Interviewer: The target is a class I SAM-dependent DNA methyltransferase, or possibly one domain of it.

Target sequence: MSDETREARLRERTVKEFISYAIGCMFGRYSLDAPGLILANQGDTLQDYLARIPEPSFLPDADNIIPVLGDDRFEDDAYGRFRTFLSLTFGPDRLDENLAFVREALGGKESVRDYLAKRFFDDHVTRYKKRPIYWLVSSPKGAFQALIYMHRYNPDTLNTVLTRYVRPFRDRLEADVRVAEGELITASASAAQRNKAQKEIDRLNKQITELTDWERDHLYPMALQRIQIDLDDGVKRNYPLFGGVMKPVKGMAADE

Starting minibinder: MEFTEEDREEVRIALEVFFQMMKSGKKNKTVLKRFRILVGQLSPLNPIFREIFPDLPDEEGLSSKEFFRQIFRFVKENKGGRR

Structure prediction before any mutation:
């Protein structure tokens, strides 16, 4: 392995560790205001965080649910929070330069937003040797995805995912379909514009169908169960309880 | 305790990453404090950081100037040291 390739790999590893730390801060596992672990016990809450960090520079997510999506429909998704985290950690003056640096260290082909949506969870599972502490709620093809910190999980978490995240997200997709349909009937629209609008309608309708079927068949029924877990039982025992809602991880399916 | 050249290269690269990112903010006391906490939390580098910077991270540890002097010294001493 060349020295240039080795250094690039080490830079990428460092940046991935930095991103993992940032995600931890978003959930309150770590704090920019104090060293060490903050929320690291099952059942910990934002109130426990505030008792230890009364005036946080970077406030953890109140819902314990952080969307990881390829688009910007949630302003306070993982990417939005990462931008805030960078600004607080290294100063606002270099935010754009630091985002570009992070992207380049990740390989330069993929945006930071896309890394968070497409690769972070798999990297996390690998880093934690198949004992992830952040679990990924995901529709079957990933139309909606959100991270949950399992030390902050409670039996109402999936209902909050459904009512505050999935249903509003689907409503926004439906509104976007109506906008794209308007483009199709605009008298001045070119053939290229109409073709683009039709492609968007087809893409959005596939996502809407995926989310509608997923809610009916998996998310809503599971939210009603109010699943209680003991993390001391281990990921291998607990993970299958969420089959159909959490992203599959090899070796953790309830296929016994 | 003796670190390999590979260990030292890992620490150098990580320090250069974070030093590069901090450049514009190094005069801001709050940013410098947060950077010290961040460096102490990096998992694969923590044992090496502890050996090189025994007071990291710490509320009453090294001043920001002394912390950066130690970083600069380490980076200079390990520049091009892939032998």
């Amino acid at each position: 392995m060349s020295d240039e390739t080795r250094e690039a790999r080490l830079r990428e590893r460092t940046v991935k560790e930095f991103i993992s730390y940032a995600i931890g801060c978003m959930f309150g596992r770590y704090s920019l205001d104090a060293p060490g672990l903050i929320l690291a016990n099952q059942g910990d809450t934002l109130q426990d965080y505030l008792a230890r960090i009364p005036e946080p520079s970077f406030l953890p997510d109140a819902d314990n649910i952080i969307p990881v999506l390829g688009d910007d429909r949630f302003e306070d998704d993982a990417y939005g929070r990462f931008r805030t985290f960078l600004s607080l950690t290294f100063g606002p003056d270099r935010l754009d330069e630091n985002l570009a640096f992070v992207r380049e260290a990740l390989g330069g082909k993929e945006s930071v937003r896309d890394y968070l949506a497409k690769r972070f969870f798999d990297d996390h599972v690998t880093r934690y040797k198949k004992r992830p502490i952040y679990w990924l709620v995901s529709s079957p093809k990933g139309a909606f995805q959100a991270l949950i910190y399992m030390h902050r999980y409670n039996p109402d978490t999936l209902n909050t995912v459904l009512t505050r995240y999935v249903r509003p997200f689907r409503d926004r997709l439906e509104a976007d379909v109506r906008v794209a349909e308007g483009e199709l009937i605009t008298a001045s629209a070119s053939a290229a514009q109409r073709n683009k609008a039709q492609k968007e309608i087809d893409r959005l309708n596939k996502q809407i169908t995926e989310l509608t079927d997923w809610e009916r068949d998996h998310l809503y029924p599971m939210a009603l169960q109010r699943i209680q877990i003991d993390l001391d039982d281990g990921v291998k025992r607990n993970y299958p309880l969420f089959g159909g809602v959490m992203k599959p991880v090899k070796g953790m399916a309830a296929d016994e | 305790m003796e670190f390999t050249e590979e260990d030292r290269e890992e620490v150098r690269i990580a320090l250069e990453v974070f030093f590069q990112m901090m450049k514009s903010g190094k005069k801001n006391k709050t940013v410098l404090k947060r950077f010290r906490i961040l460096v102490g939390q990096l998992s694969p580098l923590n044992p090496i950081f502890r050996e090189i910077f025994p007071d990291l991270p710490d509320e009453e540890g090294l001043s920001s100037k002394e912390f950066f002097r130690q970083i600069f010294r380490f980076v200079k001493e390990n520049k091009g040291g892939r032998r």

Designer: All the structures and outcomes here are computed predictions of the interface, not measurements.

Interviewer: Would Q41->N in the binder be a predicted gain or loss for binding?

Designer: A gain. Q41, in the binder's second helix, rests against the target's Y21. Asparagine keeps that contact, adds packing on the target's Y30 and hydrogen-bonds to the backbone of its G36. The shorter side chain seems to place its amide better. This mutant becomes the parent for the next mutation.

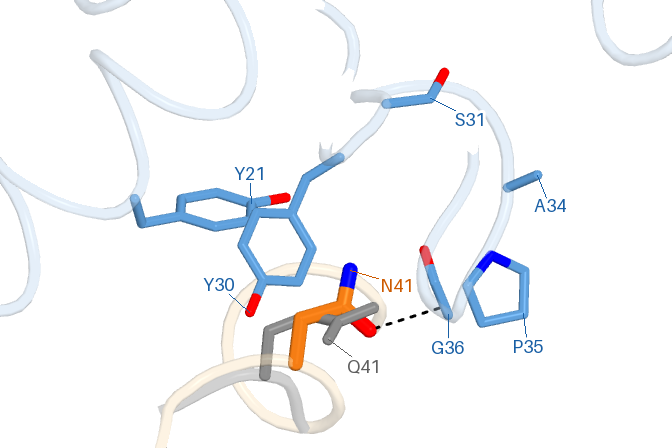
Q41->N near the target's Y21, Y30 and G36, with the old side chain gray, the new one orange and target residues blue. Throughout, dashed lines are the polar contacts of just the one model drawn; a bond that most other predictions lack is treated as absent in the text.

Interviewer: Does I13->E raise, lower or preserve predicted binding?

Designer: It lowers it sharply, and no reliable complex emerges. I13, in the first helix, lies against the target's E7, L10 and R11. Glutamate probably fails because it replaces a greasy surface with a negative charge close to that E7.

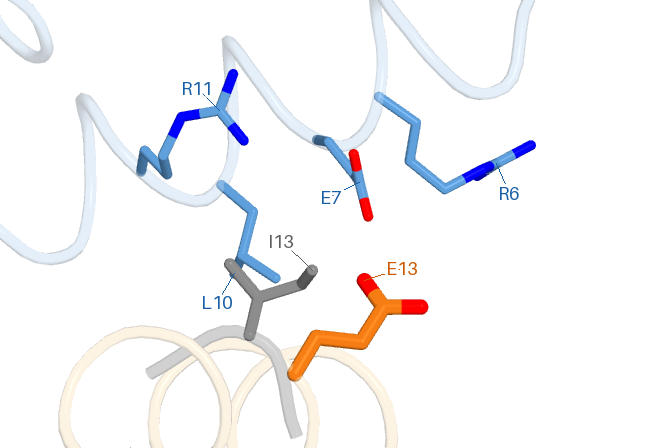
I13->E with the target's E7, L10 and R11.

Interviewer: Is F18->K expected to damage binding?

Designer: It is, severely, and the binder's placement becomes uncertain. Its F18, in the first helix, packs against T14 and the target's own F18. Lysine would remove an aromatic ring and bring charge into a largely nonpolar patch, which likely explains the loss.

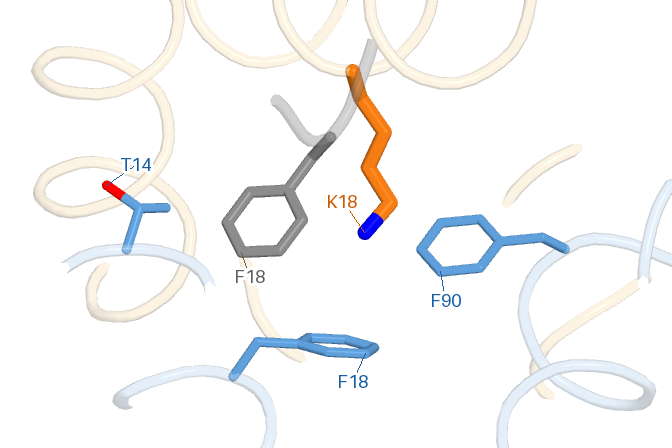
The binder's F18->K with the target's T14, F18 and F90.

Interviewer: With F35->L, would you predict a stronger or weaker binder?

Designer: Weaker. F35, in the second helix, only grazes the target's F90, and leucine actually makes fuller contact. But the backbone at binder Q20 and M21 loses its hydrogen bonds to the target's R94. The larger ring may help hold the binder's helices in position.

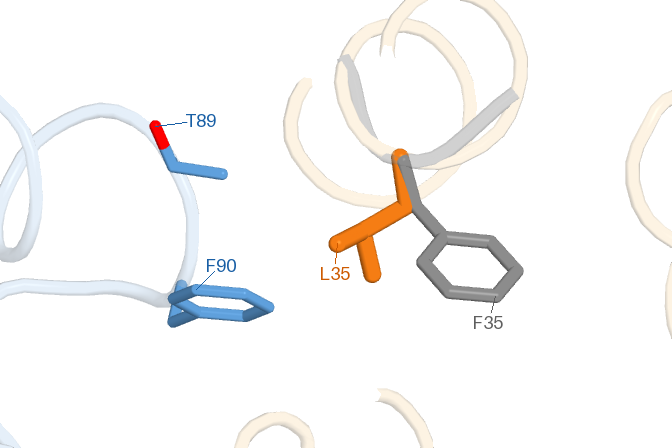
F35->L with the target's T89 and F90.

Interviewer: Suppose I'm considering ordering R34->N. Should it bind better or worse than the parent?

Designer: Worse, by prediction. R34, in the second helix, lies across the target's L32, L88 and T89 and hydrogen-bonds to S57 and the L88 backbone. Asparagine keeps only the L32 contact and that backbone bond. It may be too small to cover this surface, and a new bond from binder S24 to the target's R94 doesn't compensate.

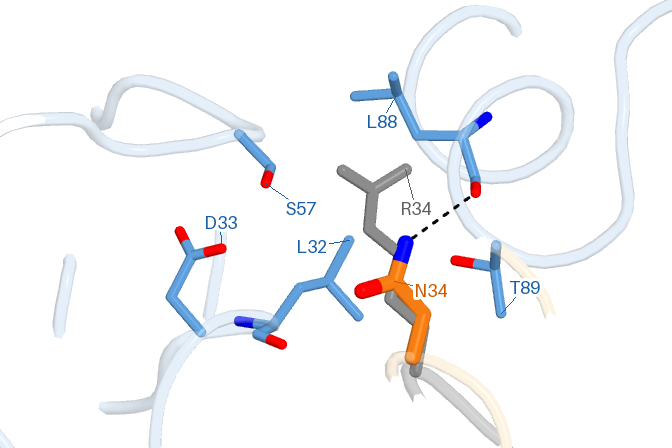
R34->N with the target's L32, S57, L88 and T89.

Interviewer: Is G25->N a gain or a loss for modelled binding?

Designer: A gain. G25, in the loop between the first and second helices, has no lasting contact with the target. Asparagine hydrogen-bonds to the target's D93 and the backbone of F90, plausibly anchoring the loop, while binder L42 picks up contact with the target's E17. The parent now includes N25.

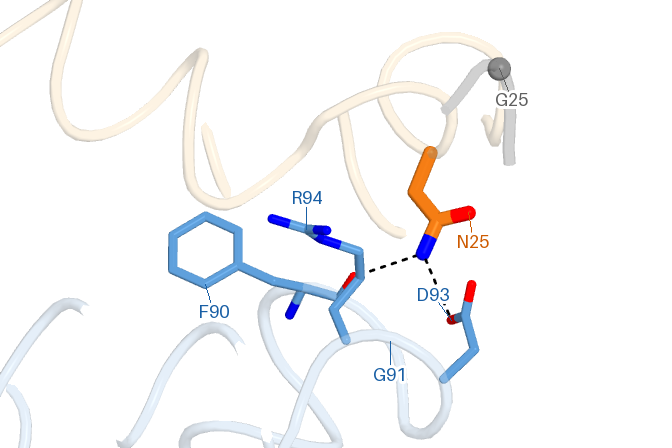
G25->N near the target's F90, D93 and R94, with the old binder overlaid on the new pose.

Interviewer: Would R34->H raise, lower or preserve computed binding?

Designer: Preserve it. Like asparagine, histidine gives up the target's S57 and the packing on L88, while keeping L32 and the L88 backbone bond. But it also retains T89, and binder I37 gains contact with that L32. This suggests that covering the surface matters more than the S57 bond or a full positive charge. The parent keeps arginine.

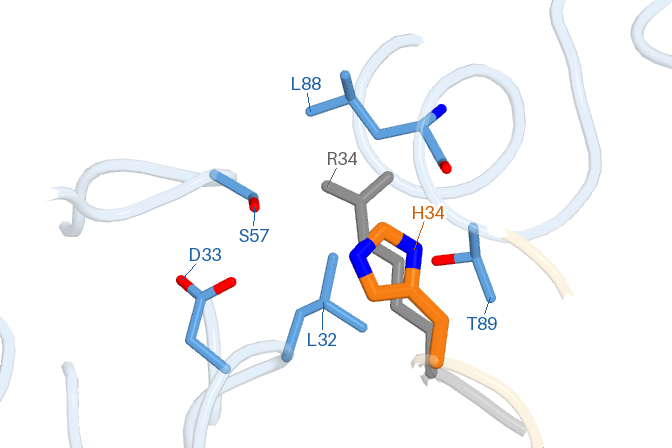
R34->H with the target's L32, S57, L88 and T89.

Interviewer: Do the predictions show K23->P damaging binding?

Designer: They do. Both lysine and proline at this loop position touch the target's R94, but nearby binder N25 loses its bonds to the target's F90 and D93. Proline restricts the backbone and probably reshapes the loop. A new backbone bond from binder M22 to the target's R94 isn't enough to offset that.

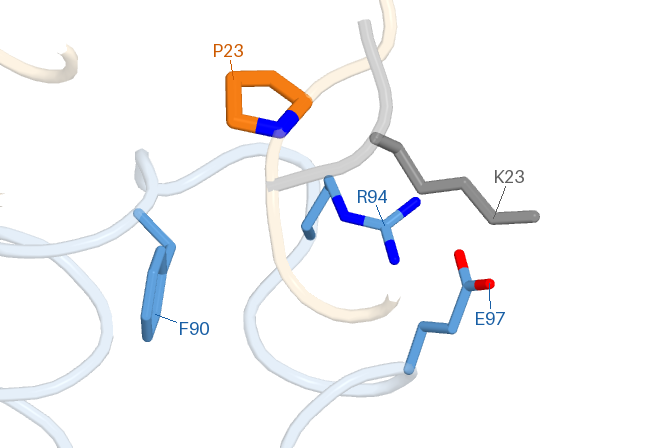
K23->P with the target's F90, R94 and E97.

Interviewer: Would you expect M21->K to make a stronger or weaker binder?

Designer: Far weaker, with no dependable docking predicted. M21, late in the first helix, nestles among the target's F18, F90, N98 and F101, and its backbone bonds to R94 and N98. Lysine is similarly long and flexible, but burying its charge among those aromatic rings is probably too costly.

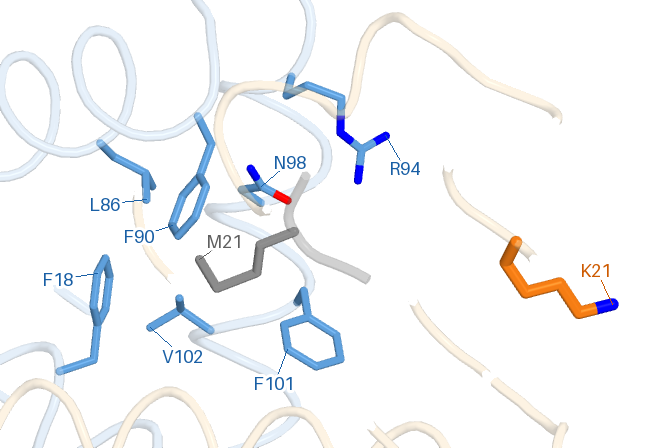
M21->K amid the target's F18, F90, N98 and F101, with the mutant overlaid on the parent's pose.

Interviewer: If I ordered I37->D, should I expect better or worse binding than the parent's?

Designer: Much worse; the predicted pose can't be trusted. I37, in the second helix, sits against the target's loop at D33 and A34. Aspartate offers little nonpolar surface and would put a negative charge beside that D33, so lost packing and repulsion may both contribute.

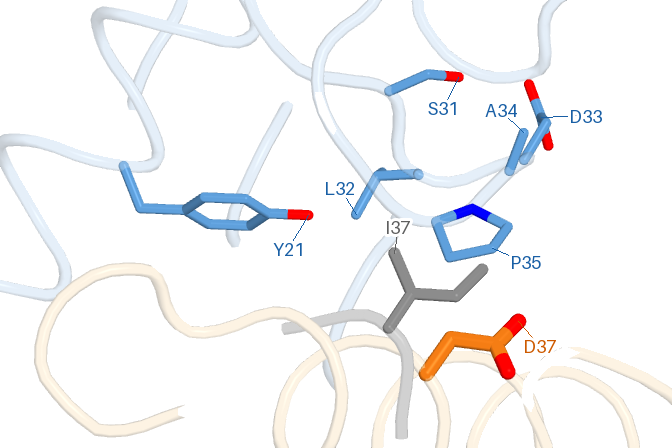
I37->D with the target's L32, D33 and A34.

Interviewer: Does P44->D come out as a predicted gain or loss?

Designer: A gain. P44, at the end of the second helix, touches the target's E17. Aspartate instead forms a salt bridge with the target's R29, and both hydrogen-bonds to and packs against Y30. Those well-matched partners seem to outweigh binder E10 moving near the target's like-charged E17. Binder L45 also gains the target's S20, while L42 loses its contact. D44 is carried forward.

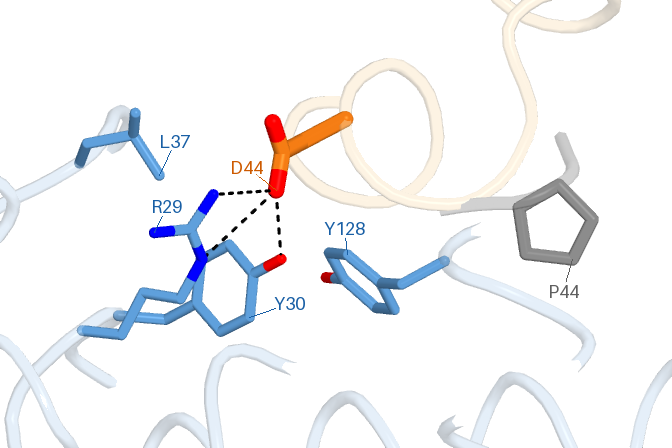
P44->D near the target's R29 and Y30, with the old binder overlaid on the new pose.

Interviewer: Is E59->R predicted to raise, lower or preserve binding?

Designer: To raise it. E59, in a later binder loop, touches the target's P35, whereas arginine makes no consistent contact. Some packing by binder E9, E10 and R34 also disappears, so the contacts don't explain the improvement. R59 joins the parent.

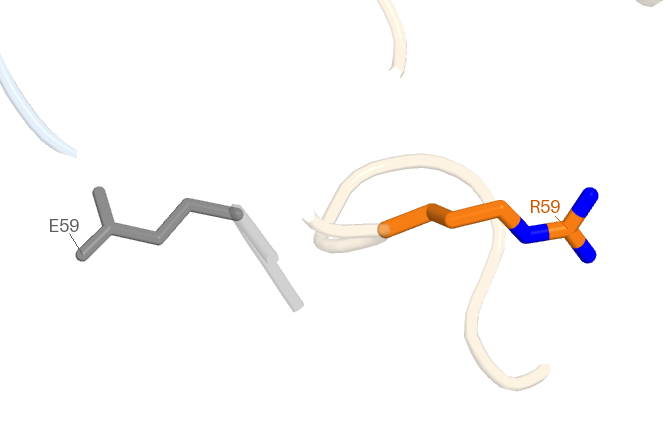
E59->R, with the old binder overlaid on the new pose and no target residue near enough to show.

Interviewer: Does I13->V harm modelled binding?

Designer: It doesn't; predicted binding is stable. Valine meets the same target residues as isoleucine: E7, L10 and R11. Given the glutamate result, this position appears to need nonpolar character but can spare a carbon. The parent retains isoleucine.

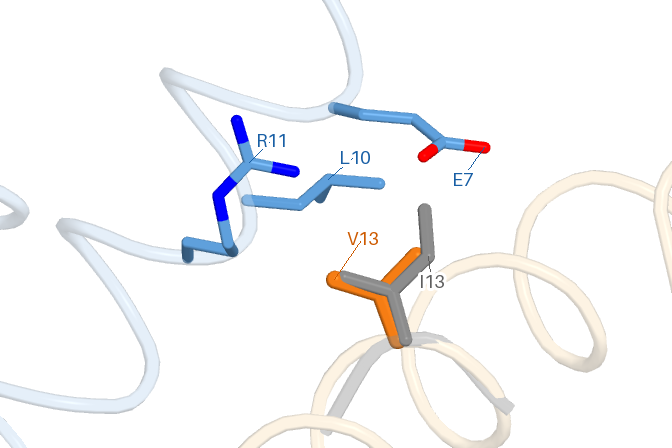
I13->V with the target's E7, L10 and R11.

Interviewer: Would L38->T give a stronger or weaker binder in the predictions?

Designer: Weaker. L38, in the second helix, packs against the target's F18 and Y21. Threonine stays on Y21 and adds a hydrogen bond to it, but no longer reaches that F18, which binder M21 also loses. The new bond apparently can't replace nonpolar bulk against the aromatic rings.

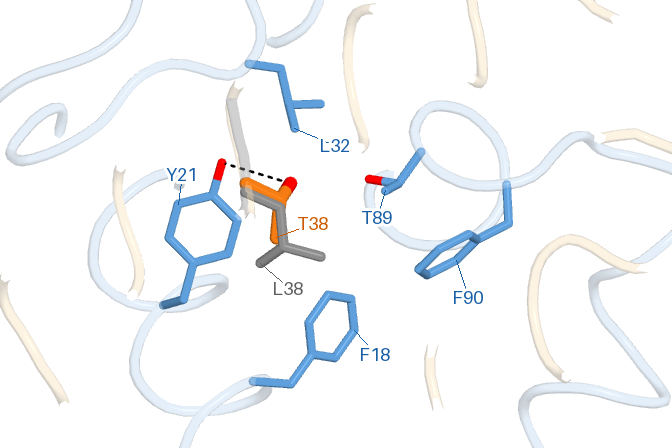
L38->T with the target's F18, Y21 and F90.

Interviewer: Before I order N46->P, is its predicted binding better or worse than the parent's?

Designer: Worse. N46, in the loop after the second helix, lies against the target's E17 and hydrogen-bonds to it. Proline only brushes the target's R13. The backbone of binder S43 takes up a bond to that E17, but binder D44 loses its hold on the target's R29 and Y30. Again, proline seems to disturb a neighbour.

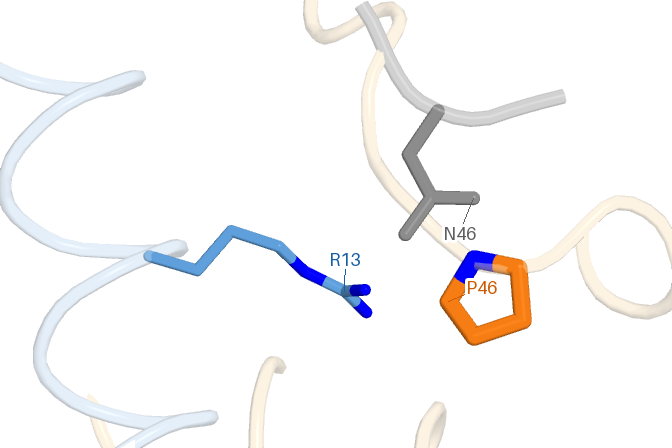
N46->P near the target's R13, with the old binder overlaid on the new pose.

Interviewer: Would E9->N be a gain or a loss for computed binding?

Designer: Neither one. E9, early in the first helix, forms a salt bridge with the target's R6 but also sits near its negatively charged E7. Asparagine engages neither, so removing an attraction and a repulsion together may cancel out. The parent keeps E9.

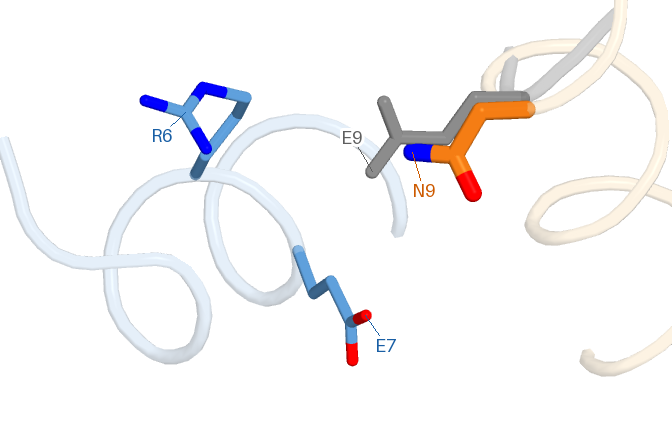
E9->N with the target's R6 and E7.

Interviewer: Does K33->N raise, lower or preserve expected binding?

Designer: It lowers it. K33, in the second helix, hardly reaches the target's D33, and asparagine has no stable contact. Binder I13 also loses its packing on the target's R11. The contacts explain little here, though lysine may offer longer-range attraction to that aspartate and suits a helix better.

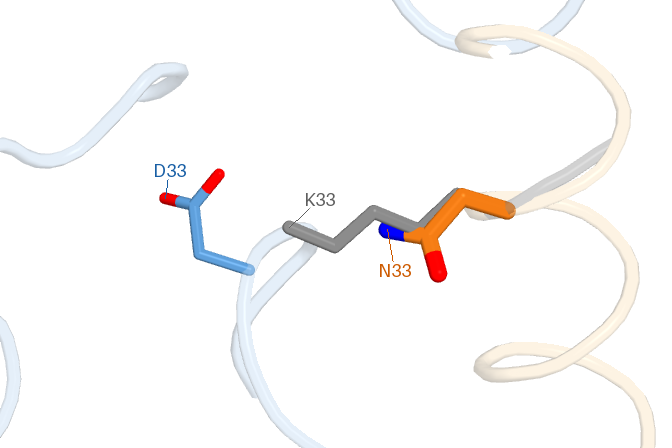
The binder's K33->N with the target's D33.

Interviewer: Which design comes out best overall?

Designer: The one carrying Q41->N, G25->N, P44->D and E59->R. It has a confidently modelled interface and is predicted to bind far better than the starting design.

Final sequence: MEFTEEDREEVRIALEVFFQMMKSNKKNKTVLKRFRILVGNLSDLNPIFREIFPDLPDREGLSSKEFFRQIFRFVKENKGGRR

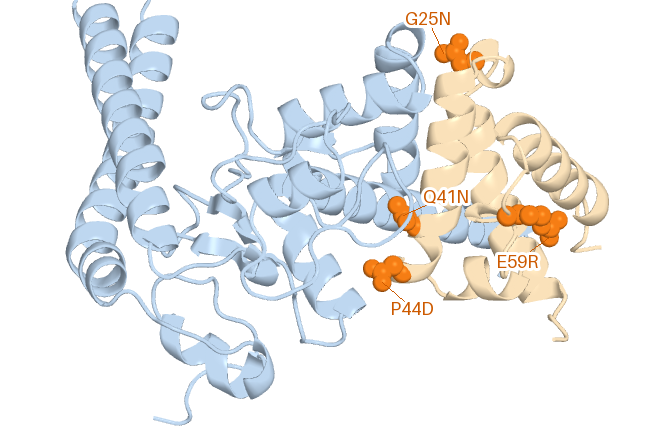
The whole final complex, with the target pale blue, the binder pale orange and the side chains changed from the start as orange spheres.

Interviewer: So what does this target want from a binder?

Designer: The predictions favor a nonpolar centre with well-placed polar groups around it. Binder F18, M21 and L38 supply bulky hydrophobic side chains to the target's aromatic patch of F18, Y21, F90 and F101. Isoleucine or valine at binder position 13 covers the target's L10, and binder I37 covers its D33 and A34.

Around that centre, they favor binder N25 bonding to the target's D93 and F90 backbone, N41 to its G36 backbone, D44 to its R29 and Y30, and N46 to its E17. Binder position 34 does well with arginine or histidine, both large enough to reach the target's T89. Binder K33, F35 and R59 are also preferred despite little direct contact, while position 9 tolerates losing its charge.

In the binder, the predictions argue against glutamate at 13, lysine at 18 or 21, aspartate at 37, small polar side chains at 34 or 38, and proline at 23 or 46, where it appears to pull neighbouring residues away from their partners.